# Designing a minibinder for nucleoid-associated protein D6795_07090

The target is nucleoid-associated protein D6795_07090 from a Deltaproteobacteria bacterium. Its binding site combines the N-terminal tail with two helical stretches rich in methionine. The binder is an 84-residue, three-helix protein. No design here was made or tested; all structures and outcomes are computed.

Target sequence: MKFNLGSIMKMKEEMERMQAQLAEKTVSGNAGGGMVTAVVNGRQQLLSIEIAPEVWEDLRQEGDVAMLQDLVTAAVNDALARAQEMLKEEMSKFAGGFDLSSLTGLFG

Starting binder: SLSPAEEEARAKREFDKTVDAAVAAAGKEVEKELEDEEDEEKVEEKKKEVGKEVRKETKSMALSFDGAMGYELVTENLKKLMAQ

A model of the two together, with the target as the first chain:
Amino acid sequence: MKFNLGSIMKMKEEMERMQAQLAEKTVSGNAGGGMVTAVVNGRQQLLSIEIAPEVWEDLRQEGDVAMLQDLVTAAVNDALARAQEMLKEEMSKFAGGFDLSSLTGLFG
Amino acid sequence: SLSPAEEEARAKREFDKTVDAAVAAAGKEVEKELEDEEDEEKVEEKKKEVGKEVRKETKSMALSFDGAMGYELVTENLKKLMAQ
């Protein structure tokens, strides 16, 4: 196969397509047995945080903002870790778009 | 174990090496396409233009992801593209 600037531009188009697909995929992470849930997409953008009413009631009574902050942090980190796993899976499938040879060694 | 910043730096070094190889490979293709051209300055200018675009586009692709990921993805795909 001829390697040239056109080959690079085709690779760029395939990467842009993969990025668009990743932006549409979501995963969620949790902390405190579901007290806080964070949702991120495949581009690792945080989309939402949901805090269970039980956490809100505890905060009103005790005022422990630090515990809430820790739960939110943990939920977001869990969501981001899962998004990385999803990205690894999608990258392993990427080979089909532009050079059609075998799968790459991107796993590791 | 490596920190995220150290992983990114390692990935960028391999990326830079791979881009250098890609620029060289693209330059050889220019020489082949212009093998009948007698004006050596014209051939060298074309190689320079192509190399500049290869570096620009590969950098753009690598930076479209955060951290090491873009560098690794572009590196692996460039290597496969050049090996064919």

Each variant is built on and compared with the current lead, the best design so far. Target residues are labelled as such; all others are the binder's.

## Variant 1

Q: E29 forms a salt bridge with target K2, S64 hydrogen-bonds to target Q19, and K80 has no steady partner. What do E29Y, S64L and K80Y do?

A: The ranking holds level, so the starting design stays. Y29 packs against target K2 and N4, and L64 against target M15, E16 and Q19, perhaps offsetting the lost salt bridge.

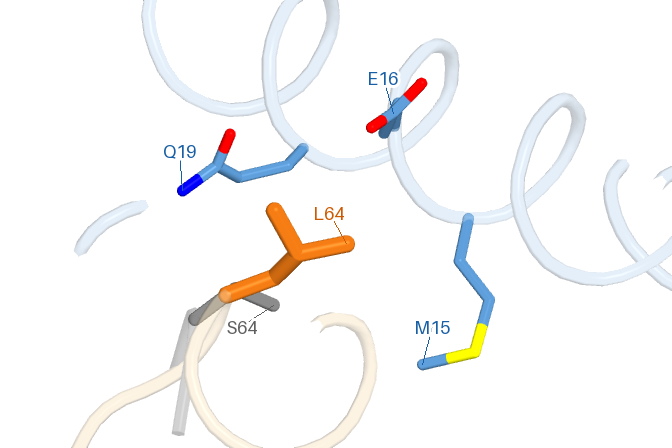
S64L beside target M15, E16 and Q19, with the old side chain gray, the new orange and the target blue. These views use one predicted model apiece and draw its polar contacts as dashes; some don't hold up in repeat predictions, and the text doesn't count them.

## Variant 2

Q: On helix 3, L73 touches target M15 and M91, N77 target M11 and F98, and L81 target M1, F3 and S7. How do L73F, N77V and L81Y fare?

A: This variant ranks higher and becomes the current lead. F73 additionally reaches target M18 and F94, V77 packs against target M11, M15 and F94, and Y81 hydrogen-bonds to target E14. An aromatic ring and a nonpolar valine plausibly suit this greasy surface, though no substitution is isolated.

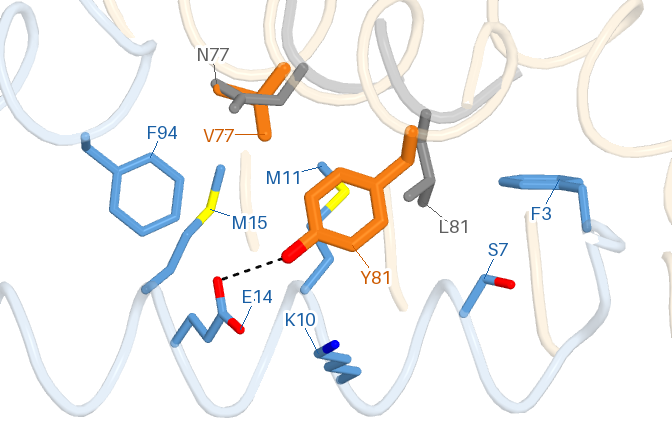
L81Y and N77V near target F3, M11, E14 and F94, with the old binder overlaid on the new pose.

## Variant 3

Q: E57 pairs with target K12, loop residue F65 lies against target M18, Q19, L87 and M91, and M82 meets target F3. What follows from E57K, F65M and M82F?

A: Predicted affinity is far lower. The salt bridge disappears, M65 retains only target M91, and F82 still meets target F3. Lost ring packing and repulsion between lysines may both contribute.

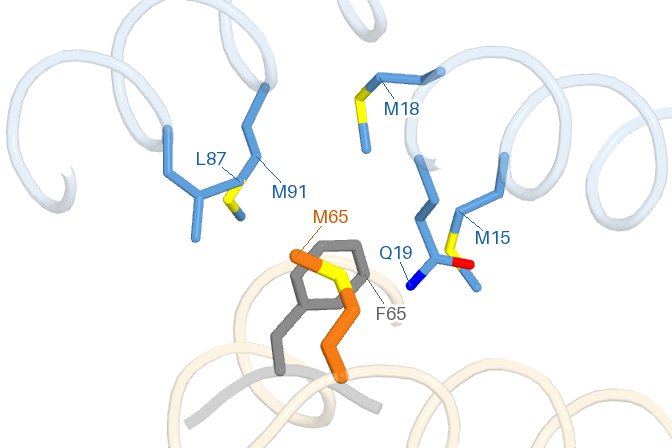
F65M among target M18, Q19, L87 and M91.

## Variant 4

Q: E57 pairs with target K12, F73 sits among target methionines and F94, and L78 touches target F3 and M11. What about E57Q, F73K and L78F?

A: The variant ranks far worse. The pose shifts, Q57 hydrogen-bonds to target K12, F78 adds target I8, and K73 keeps only target M91. A charge in this hydrophobic patch is a likely cost.

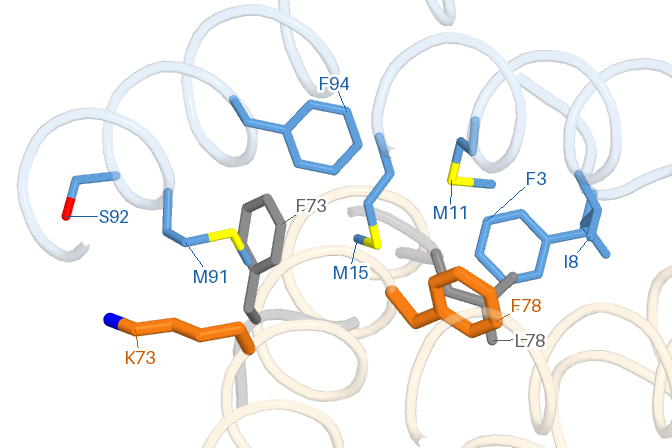
F73K and L78F near target F3, I8, M11 and M91.

## Variant 5

Q: V54 rests on target I8, while in the loop D66 grazes target Q44 and G67 has no steady partner. What do V54L, D66F and G67Y bring?

A: The predicted effect is strongly negative. L54 adds target F3, and neither ring gains a partner. The contacts don't explain the drop; losing glycine's flexibility might strain the loop.

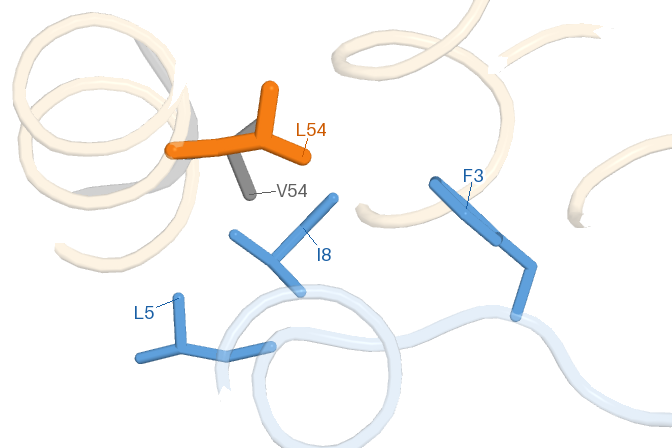
V54L beside target F3, L5 and I8.

## Variant 6

Q: A22 touches target F3, E29 target K2 and N4, and K80 brushes target residues 94–96. Do A22G, E29Q and K80Y matter?

A: The ranking barely moves, and the current lead stays. G22 nearly loses target F3, Q29 keeps both partners, and Y80 hydrogen-bonds to the backbone of target A95. Small gains and losses may cancel.

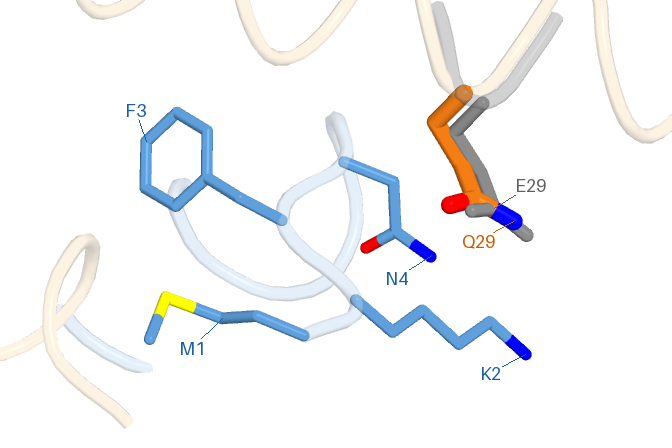
E29Q beside target K2 and N4.

## Variant 7

Q: A22, E53 and V74 contact target F3, L5 and M15, respectively. Where do A22N, E53D and V74I rank?

A: They rank lower. N22 and D53 keep their partners, but I74 and V77 both loosen from target M15, and Y81 loses its hydrogen bond. The bulkier isoleucine may unsettle helix 3.

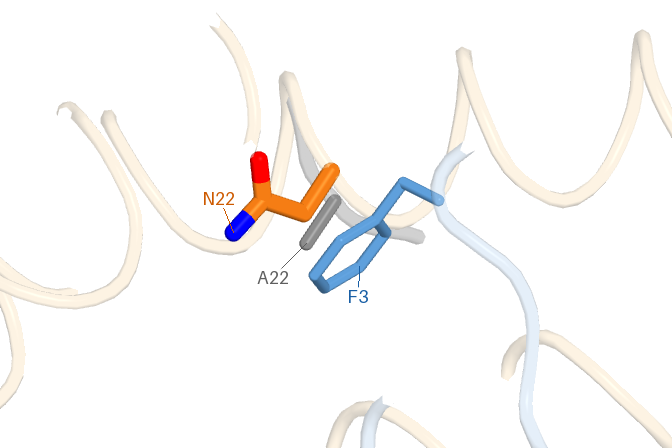
A22N beside target F3.

## Variant 8

Q: E53 touches target L5, E76 target F98, and M82 target F3. What happens with E53P, E76S and M82I?

A: This variant ranks far lower. Its placement on the target is too uncertain to read contacts. Proline within helix 2 is a plausible cause, since it interrupts backbone hydrogen bonding.

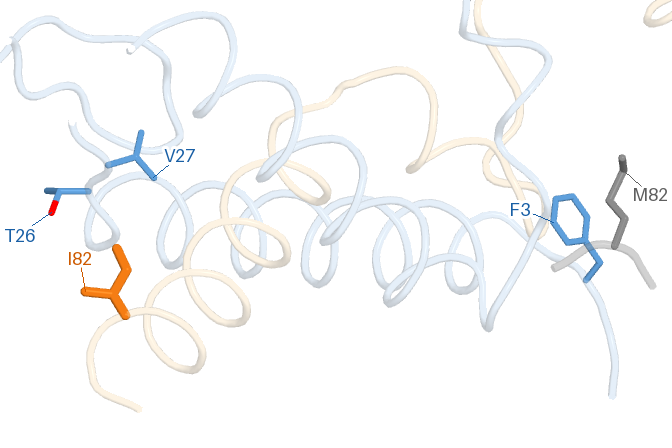
M82I near target F3, T26 and V27, with the variant overlaid on the earlier pose.

## Variant 9

Q: V50, on helix 2, only skims target L5. What does V50A do?

A: Predicted affinity is essentially unchanged, so V50 stays. Alanine skims the same residue, suggesting a peripheral position.

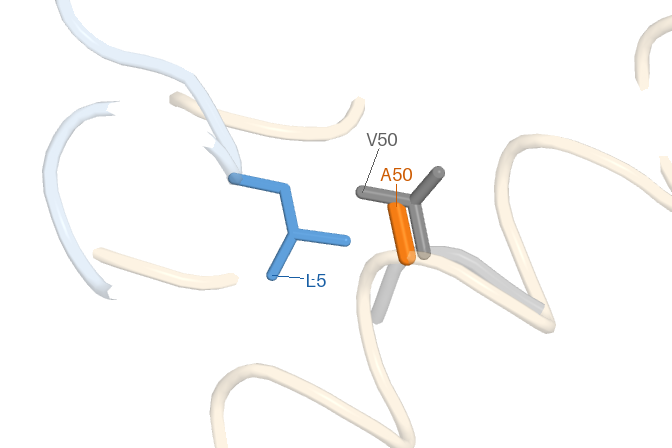
V50A near target L5.

## Variant 10

Q: E33 grazes target K2 and N4, E57 pairs with target K12, and F65 contacts target M18, Q19, L87 and M91. How do E33D, E57A and F65Y compare?

A: They rank level with the current lead, which stays. D33 remains marginal and A57 loses the salt bridge, which therefore seems dispensable here. Y65 hydrogen-bonds to target Q19 while its ring still covers target L87 and M91.

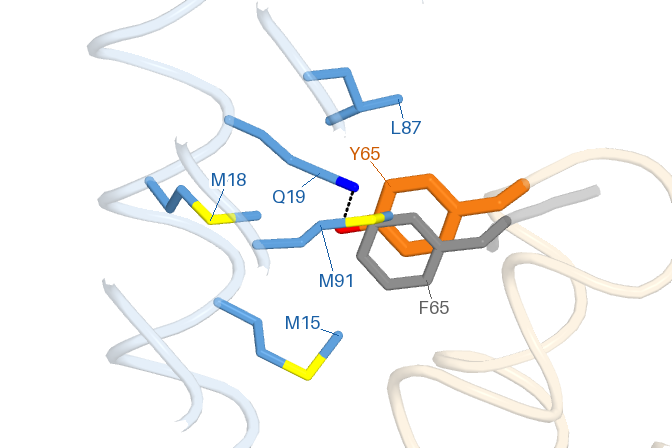
F65Y beside target Q19, L87 and M91.

## Variant 11

Q: Y81 packs against target F3 and M11 and hydrogen-bonds to target E14. What is the effect of Y81L?

A: The predicted effect is positive, giving a new current lead. The restored leucine keeps both packing partners without the hydrogen bond, and V74 gains target M11. Leucine may simply fit better, and variant 2's gain probably came from F73, V77 or both.

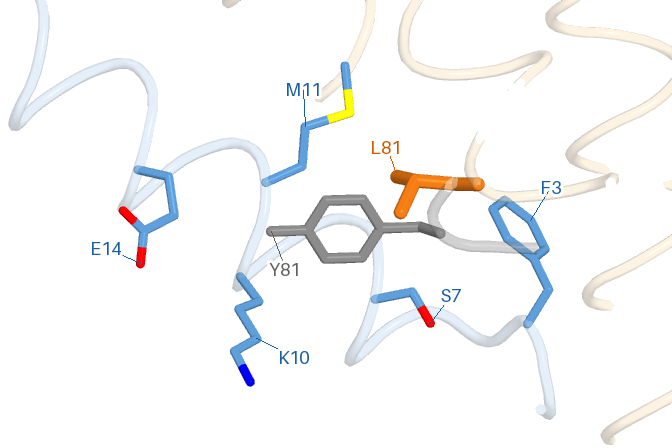
Y81L near target F3, M11 and E14.

## Variant 12

Q: M69, on helix 3, touches target Q84, L87 and M91. What does M69A change?

A: The rank is about the same, and M69 stays. Alanine hardly reaches target M91, so methionine's packing apparently contributes little.

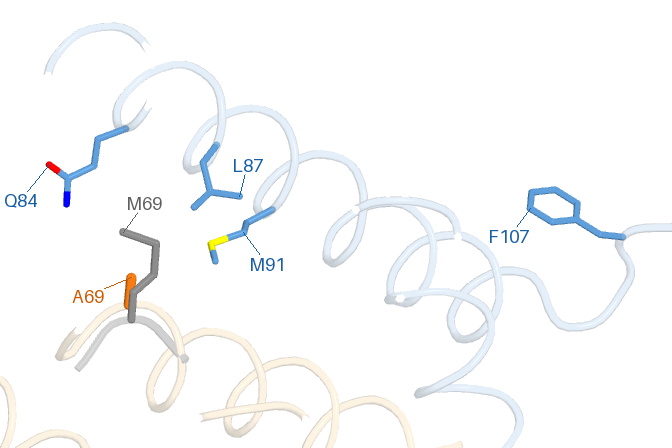
M69A near target Q84, L87 and M91.

## Variant 13

Q: F65 spans target M18, Q19, L87 and M91. How does F65L perform?

A: Predicted affinity is lower. L65 touches only target M15, and F73 loses target M18. With tyrosine tolerated earlier, this suggests the spot needs a broad ring rather than just any hydrophobic group.

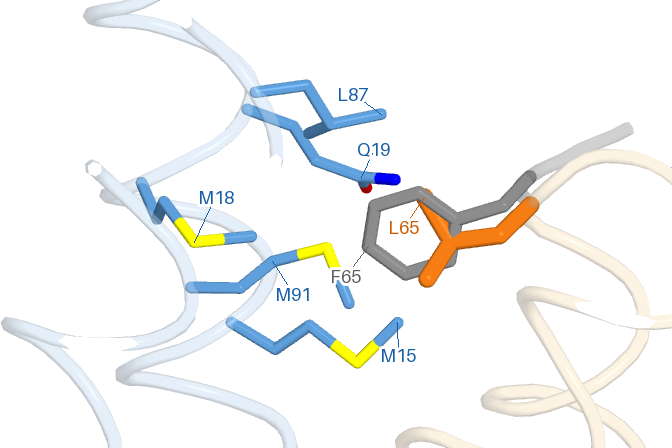
F65L among target M15, M18, L87 and M91.

## Variant 14

Q: K17 and S60 have no steady partners, while M69 touches target Q84, L87 and M91. What comes of K17R, S60E and M69Q?

A: The variant ranks better and becomes the current lead. E60 forms a salt bridge with target K12, as E33 now does with target K2. Q69 hydrogen-bonds to target Q84 while still touching target M91, and R17 stays unengaged. Polar pairing at the rim may help, but the credit cannot be divided.

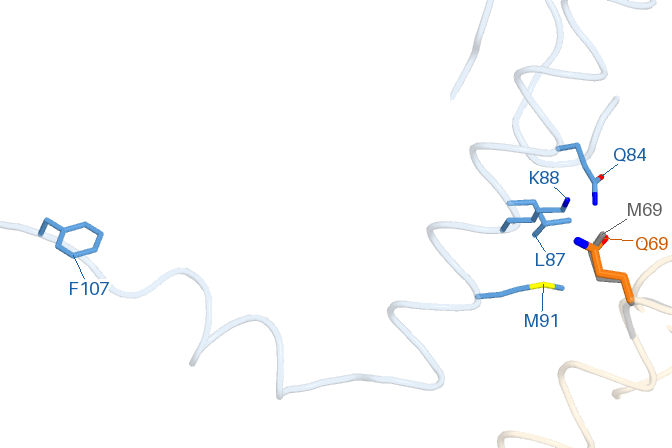
M69Q near target Q84, L87 and M91.

## Variant 15

Q: E60, on helix 2, pairs with target K12. What does E60D do?

A: The predicted effect is neutral, so E60 stays. The shorter aspartate scarcely reaches target K12, and E33's salt bridge also goes. These pairs thus seem unlikely to explain the previous gain.

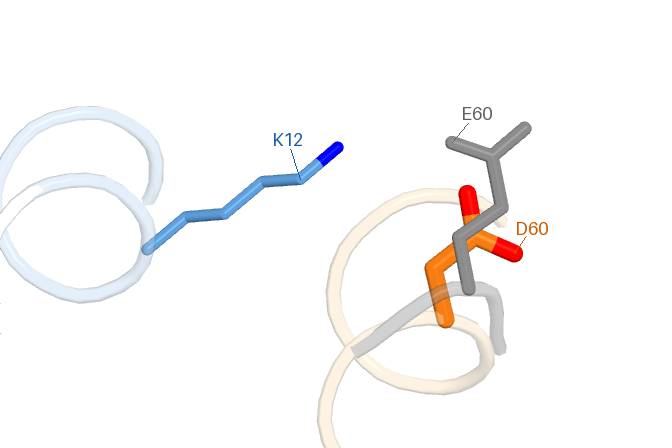
E60D near target K12.

## Variant 16

Q: E29 pairs with target K2, F73 contacts target M15, M18, M91 and F94, and L81 target F3, S7 and I8. How do E29A, F73N and L81R rank?

A: They rank far worse. A29 loses its salt bridge and N73 retains only target M91, while R81 gains a salt bridge with target E14. As in variant 4, a polar residue at 73 accompanies a large drop, suggesting that new polar bonds cannot replace this packing.

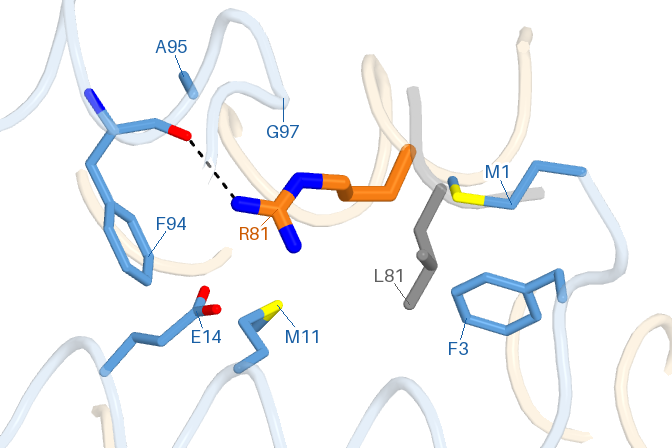
L81R near target F3, E14 and F94.

## What this target wants

The best design is variant 14, which ranks far above the start and has a confidently predicted interface. It carries K17R, S60E, M69Q, L73F and N77V.

Final binder: SLSPAEEEARAKREFDRTVDAAVAAAGKEVEKELEDEEDEEKVEEKKKEVGKEVRKETKEMALSFDGAQGYEFVTEVLKKLMAQ

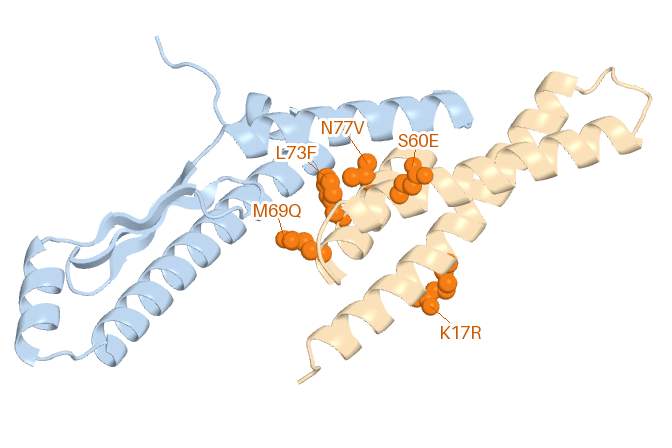
The final complex, with the target pale blue, the binder pale orange and changed side chains as orange spheres.

The predictions favor a hydrophobic center. That means an aromatic ring at 65 over target L87 and M91, phenylalanine at 73 among target M15, M18, M91 and F94, valine at 77 against target M11, and leucine rather than tyrosine at 81 beside target F3. M61, never varied, also covers target M11 and M15. Only the preferences at 65 and 81 rest on single substitutions.

The rim appears more forgiving. Glutamine at 69 and glutamates facing target K2 and K12 fit the model, although no single salt bridge emerges as essential.

The predictions disfavor leucine at 65. With less certainty, because the substitutions came in groups, they also argue against polar residues at 73, lysine facing target K12, proline in helix 2 and bulky rings at loop positions 66 and 67.